# Mutations at the interface of a minibinder and a DUF2642 protein

The target was a DUF2642 domain-containing protein from Bacillota. Its site combined a largely hydrophobic β-strand with a nearby helix and adjoining loops.

Target sequence: MMRNGMYSQGTQSGPMNVVVVEPYVYAALHNLIGKRVVLDTTRGSVSGIVMDAKPDHVVIKEHDSAFFVRIREIVWIMPEN

Starting binder, 72 residues: QDRFFLNRLRHIEDPAERARAAMAFLEEEAERARRTGFPPAERFFRRILERLEPGMTLEEVAEIYLEVMRSQ

Here is the predicted structure of the unmutated complex.
């Protein structure tokens, strides 16, 4: 006897009360490419122009220096100018 | 581990408490900017605070944060 115990979804779902906002940080930085920002990070503040934004890090240029900042270390972002 | 201030508030179950914590954090950052003589940061945080209301979800707070960022 064939049952309708079909595979409808192989993935389980559980209760999630937590909002993941990591995509917000990446999306915000991507929209700021070419603009000057101040980032507060766990290792200190970084200021400069957003040169590139990837899901795991952002590249900030200040004068002749490039800073690679891990997105997971960013506490807040502020546009400047 | 994710250090973004809104992500750190996710563990708070009560939405109103989350919104109050986000507001308190931004108030502290605005005051720090004032004390250290950093007017652009103070203005930025206060613009966000002006739009926040108790009882907002973290998603609503994040949307306002992003809107203020885009309007700078």
């Amino acid at each position: 006897m064939m049952r309708n115990g079909m595979y409808s979804q192989g993935t389980q779902s559980g209760p999630m009360n937590v909002v993941v906002v990591e995509p917000y940080v990446y999306a915000a930085l991507h929209n700021l490419i070419g603009k000057r920002v101040v980032l507060d990070t766990t290792r200190g503040s970084v200021s400069g122009i957003v040169m590139d934004a990837k899901p795991d890090h952002v590249v900030i240029k200040e004068h002749d220096s490039a800073f690679f900042v891990r997105i997971r270390e960013i506490v807040w972002i502020m546009p400047e100018n | 581990q994710d250090r973004f201030f809104l992500n750190r508030l996710r563990h708070i179950e009560d939405p109103a408490e989350r919104a109050r914590a986000a507001m308190a954090f931004l108030e502290e950052e605005a005051e720090r900017a004032r004390r250290t003589g950093f007017p652009p940061a103070e203005r930025f945080f206060r613009r966000i605070l002006e739009r926040l209301e108790p009882g907002m979800t973290l998603e609503e707070v994040a949307e306002i944060y992003l809107e203020v960022m885009r309007s700078q």

All structures were predicted, and all binding outcomes were computed from them rather than measured.

Initially, binder residues R3, F4 and F5 formed backbone hydrogen bonds with target R72, I74 and V75. The binder's second and third helices covered target W76 and M78, while its fourth lay against target Y24, A28 and L32. Each mutant was made from, and compared with, the best design so far, called the working design.

## 1. R3→H + F5→L

R3→H + F5→L was predicted to come out far behind the starting design. Binder R3 had rested against target T42, R72 and E73, and F5 against target W76. The mutant could not be placed reliably. Leucine may have covered the tryptophan less well, but neither mutation was tested alone.

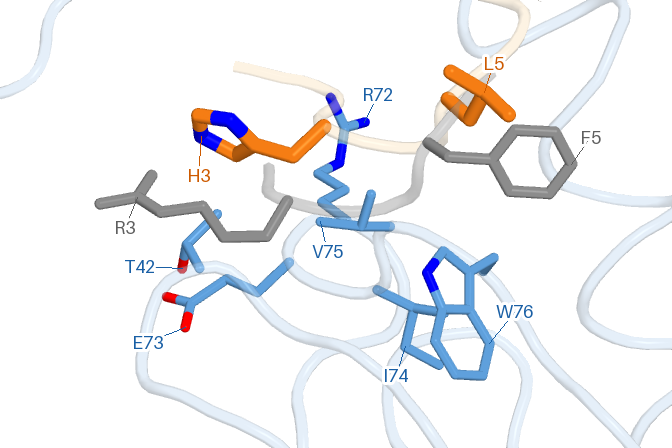
R3→H + F5→L near target T42, R72 and W76, with old side chains gray, new ones orange and target residues blue. Here and below, any dashes link polar atoms that lie close in one sampled model; some don't hold up in repeat predictions, and the text doesn't count them.

## 2. R3→H + F4→Y

When introduced into the binder, R3→H + F4→Y improved predicted binding. In the N-terminal loop, H3 kept the backbone bond to target R72 but stopped packing against it, possibly easing repulsion between two arginines. Y4 retained the contacts with target V25, V75 and W76 and added Y24. Either change could have helped, and the mutant became the working design.

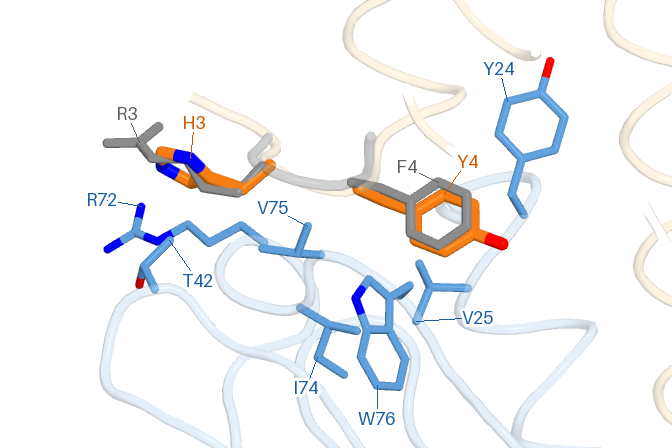
R3→H + F4→Y beside target Y24, V25, R72 and W76.

## 3. N7→F + F45→M

With N7→F + F45→M, modelled binding got much worse, and no dependable complex emerged. Binder N7, in the first helix, had hydrogen-bonded to target E22, which a phenylalanine side chain cannot do. In the third helix, flexible methionine replaced a ring that had lain against target W76. Either loss could have mattered.

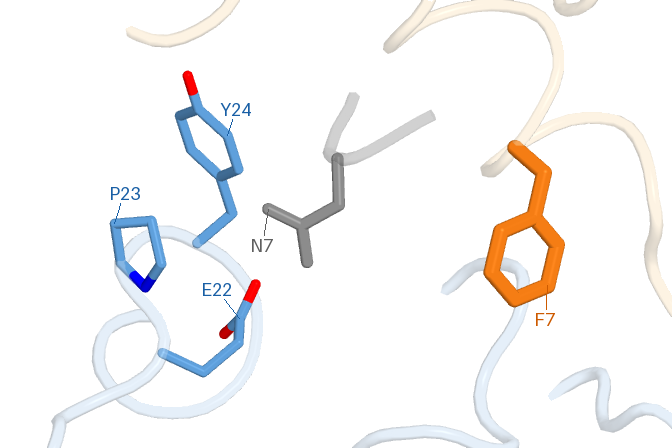
N7→F overlaid on the earlier pose, with target E22, P23 and Y24.

## 4. F25→V + F45→A

F25→V + F45→A was expected to impair binding severely. Both binder rings had touched target W76, and F25, in the second helix, also met target V75. The mutant's placement was uncertain. Shrinking both side chains probably left too little surface around the tryptophan.

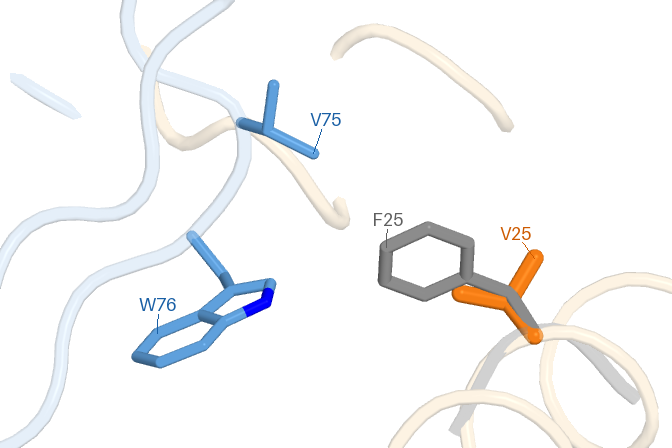
F25→V overlaid on the earlier pose, with target V75 and W76.

## 5. D2→L + Y4→W

In the D2→L + Y4→W mutant, the computed interaction was greatly weakened. Binder D2 had only grazed target R72, whereas Y4 sat among target Y24, V25, V75 and W76. Tryptophan may have been too bulky there, although no reliable structure was available to show it.

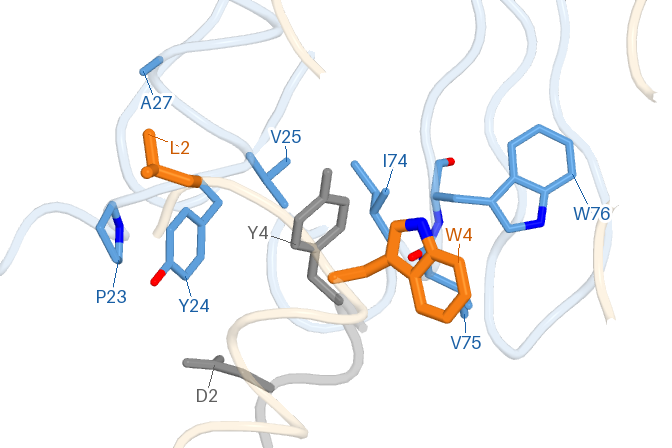
D2→L + Y4→W overlaid on the earlier pose, with target Y24, V25 and W76.

## 6. Y4→F + R10→A

Our model estimated that Y4→F + R10→A left binding about the same. F4 gained target I74 and I77 but lost Y24, and A10 touched target N17 where arginine had met P23. Binder F5 gained packing on target W76, while N7 lost its bond to target E22. Gains and losses apparently balanced, and the working design was retained.

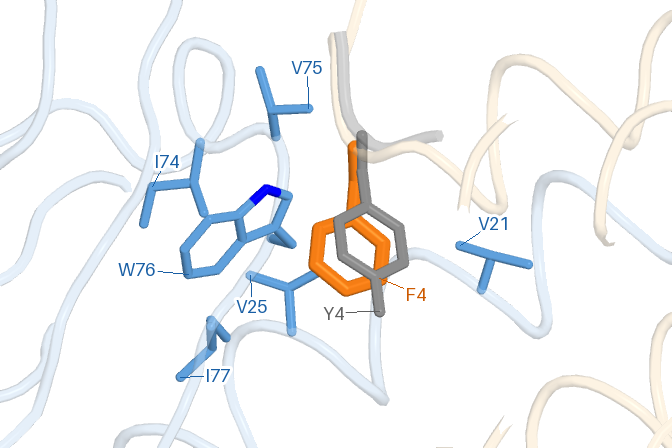
Y4→F near target V25, I74 and I77, with the old binder overlaid on the new pose.

## 7. A41→M + M69→R

A41→M + M69→R was predicted to fall far behind the working design, with no trustworthy binding mode. Binder A41 had sat against target M78, and M69, in the fourth helix, against target I77 and P79. Extra bulk at the first position or a charge at the second could have disrupted this nonpolar patch.

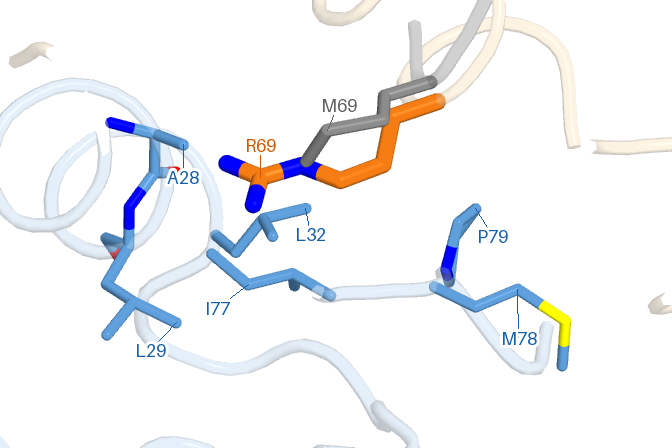
M69→R overlaid on the earlier pose, with target L32, I77 and P79.

## 8. P40→A + A41→L

Introduced into the third helix, P40→A + A41→L sharply impaired predicted binding. A40 lost proline's marginal contact with target M78. L41 reached both target W76 and M78, but binder F38 no longer touched M78. Leucine may have crowded its neighbour, or removing proline may have altered the helix.

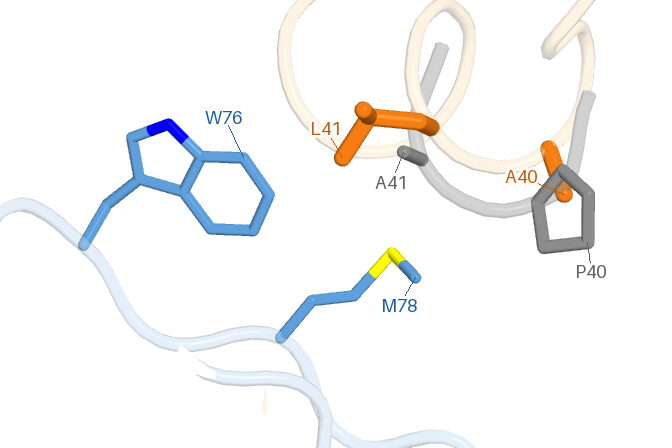
P40→A + A41→L beside target W76 and M78.

## 9. L6→F + F38→Y

For L6→F + F38→Y, computed binding got far worse. Binder L6 had contacted target Y24, and F38, in a loop, target M78. Both replacements were larger, and tyrosine added a polar hydroxyl, but without a credible complex the cause remained unclear.

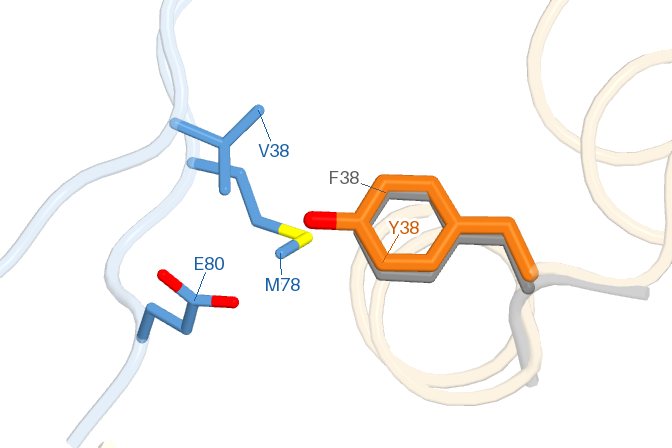
F38→Y overlaid on the earlier pose, with target V38, M78 and E80.

## 10. H3→R + P40→K

H3→R + P40→K was expected to impair binding greatly. R3 regained packing on target R72, and K40 hydrogen-bonded to the backbone of target N81. These added contacts did not explain the decline, though bringing two arginines back together may have been costly.

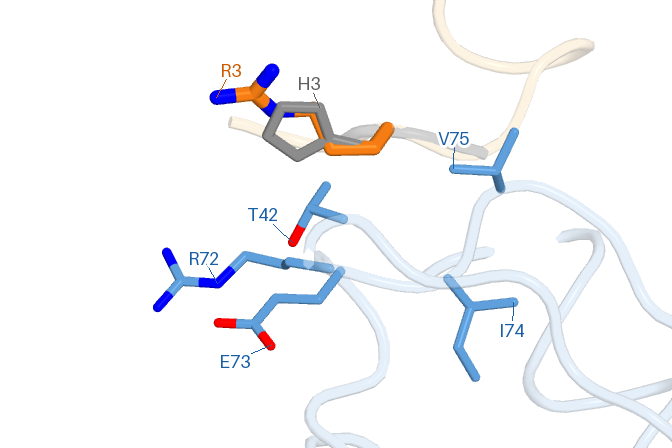
H3→R beside target T42, R72 and E73.

## 11. Y4→F + N7→D

In the Y4→F + N7→D mutant, the predicted interaction was strengthened. D7 exchanged asparagine's bond to target E22 for bonds to the backbone of target Y24 and V25. These residues begin a helix, where exposed amide groups suit a carboxylate. F4 added target I74 and I77, this time keeping Y24. Since Y4→F had brought no net gain in mutant 6, aspartate plausibly contributed, though it was not isolated. Both mutations entered the working design.

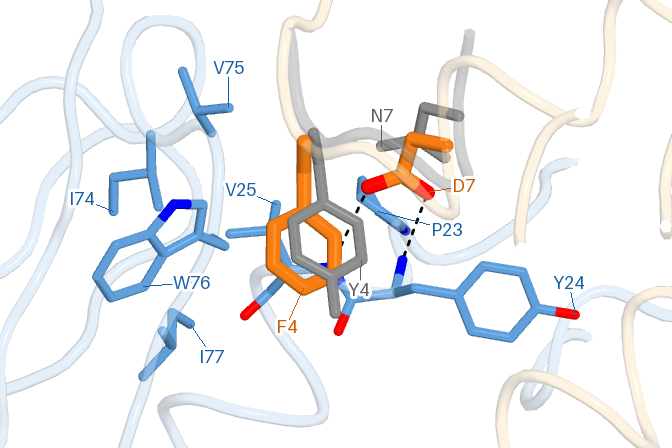
Y4→F + N7→D near target Y24, V25 and I77, with the old binder overlaid on the new pose.

## 12. D7→V + E59→Y

Our model estimated that D7→V + E59→Y greatly diminished binding, and it found no convincing placement. Valine's side chain could not hydrogen-bond to the target helix as D7 had. Binder E59 had only brushed target Y24, but a bulky ring there might also have interfered.

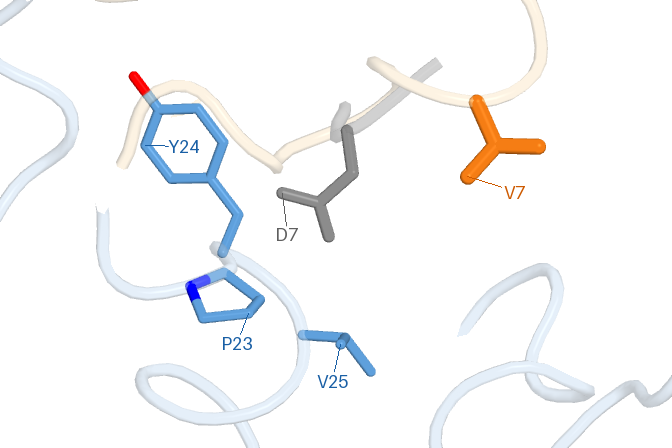
D7→V overlaid on the earlier pose, with target P23, Y24 and V25.

## 13. F5→V + Y65→L

F5→V + Y65→L was predicted to trail the working design by a wide margin. Binder F5 had leaned on target W76, and Y65, in the fourth helix, had hydrogen-bonded to the backbone of target I77. The new arrangement was uncertain, but smaller aliphatic side chains probably served neither role.

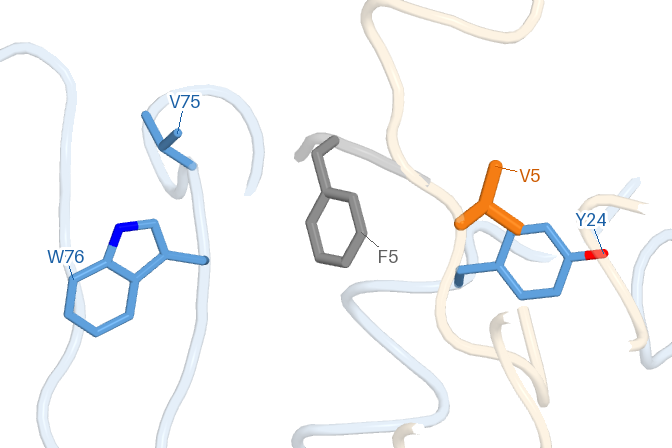
F5→V overlaid on the earlier pose, with target Y24, V75 and W76.

## 14. D7→I + R10→S

When introduced into the first helix, D7→I + R10→S severely impaired modelled binding, leaving no well-defined complex. Binder R10 had bonded to the backbone of target E22 and touched Y24, which serine might not reach. As in mutants 3 and 12, a hydrophobic residue at binder position 7 accompanied a large loss.

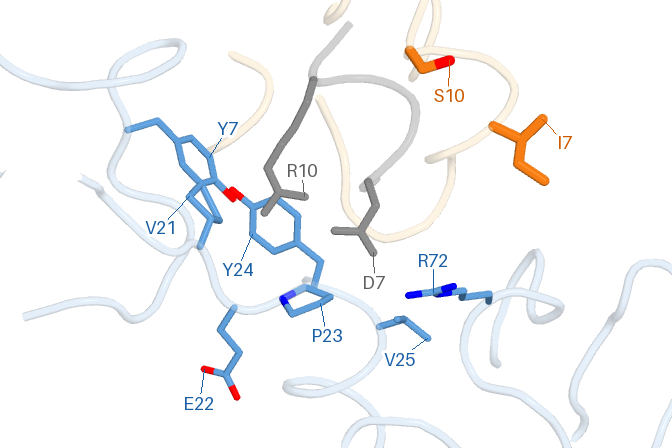
D7→I + R10→S overlaid on the earlier pose, with target E22, Y24 and V25.

## 15. F25→I + F38→R

With F25→I + F38→R, predicted binding got much better. I25 kept target W76 but released V75, and neighbouring L26 now reached W76 too. R38 made no steady target contact, giving up phenylalanine's packing on target V38 and M78. Binder H3 lost its backbone bonding to target R72 and met V75, while binder P40 met target N81.

The contacts did not fully explain so large a gain. Isoleucine may have let the second helix settle around the tryptophan; unlike mutant 4, this one reduced position 25 less and kept F45. Both mutations were carried forward.

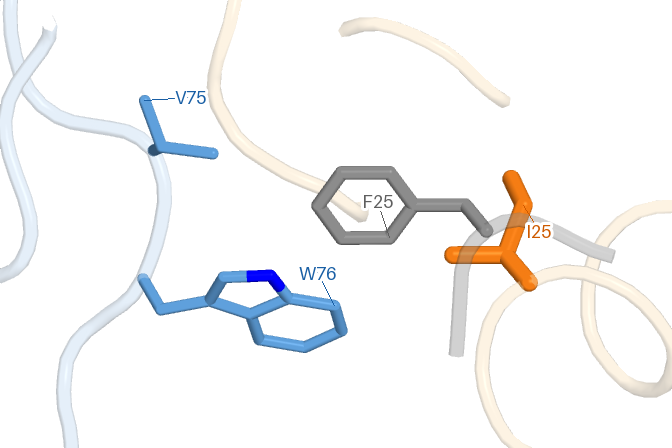
F25→I beside target V75 and W76.

## 16. H11→E + Y65→V

H11→E + Y65→V was expected to impair binding heavily, and the mutant could not be positioned with confidence. Binder H11 had no consistent target contact, whereas Y65 lay against target W76 and I77 and bonded to the latter's backbone. Losing tyrosine was the likelier cause, consistent with mutant 13.

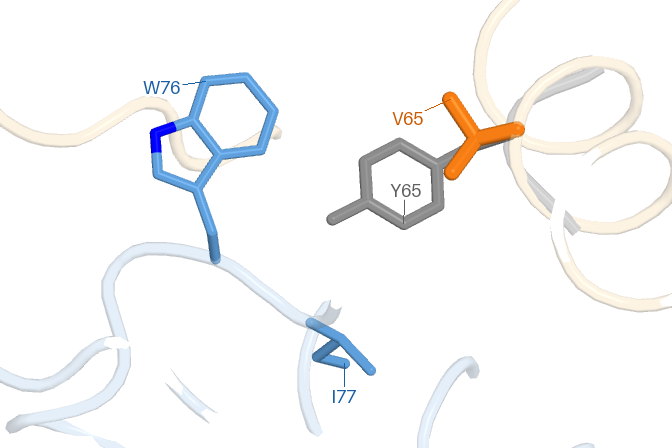
Y65→V overlaid on the earlier pose, with target W76 and I77.

## 17. R10→A + F45→L

In the R10→A + F45→L mutant, the computed interaction was much weakened. A10 lost target Y24, and L45 kept target W76 but lost M78. The binder shifted, taking its F5, I25 and L26 off target W76 and bringing its E29 near the like-charged target D40. R10→A had been tolerated in mutant 6, which pointed toward F45→L, although the background differed.

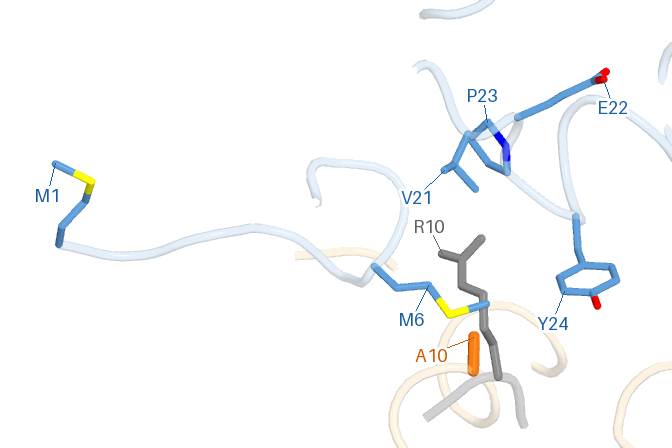
R10→A near target E22, P23 and Y24.

## The final design and the target's preferences

Mutant 15 was the best overall, with a confidently modelled interface and far better predicted binding than the start. It carried R3→H + N7→D + F25→I + F38→R, position 4 having returned to phenylalanine.

Final sequence: QDHFFLDRLRHIEDPAERARAAMAILEEEAERARRTGRPPAERFFRRILERLEPGMTLEEVAEIYLEVMRSQ

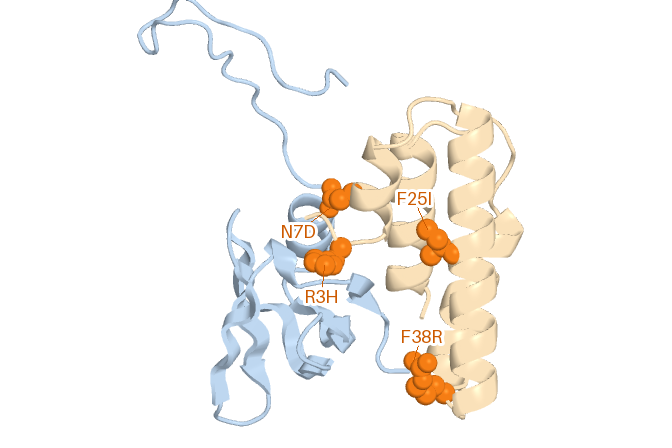
The final complex, with the target pale blue, the binder pale orange and side chains that differ from the start as orange spheres.

Because mutations came in pairs, preferences at single positions remained inferences. The predictions favored backbone pairing of binder positions 4 and 5 with target I74 and V75, using phenylalanine or tyrosine at 4, phenylalanine at 5 and histidine at neighbouring 3. They favored enclosing target W76 with binder F5, I25, L26, F45 and Y65, the last also bonding to the target backbone, while nonpolar binder F44 and M69 covered target M78 and P79. At position 7, a small hydrogen-bond acceptor, especially aspartate, suited the start of the target helix, and position 38 did not need a ring.

The predictions disfavored mutants with hydrophobic residues at binder position 7, tryptophan at 4, larger side chains at 41, arginine at 69, or no aromatic ring at 5, 45 or 65.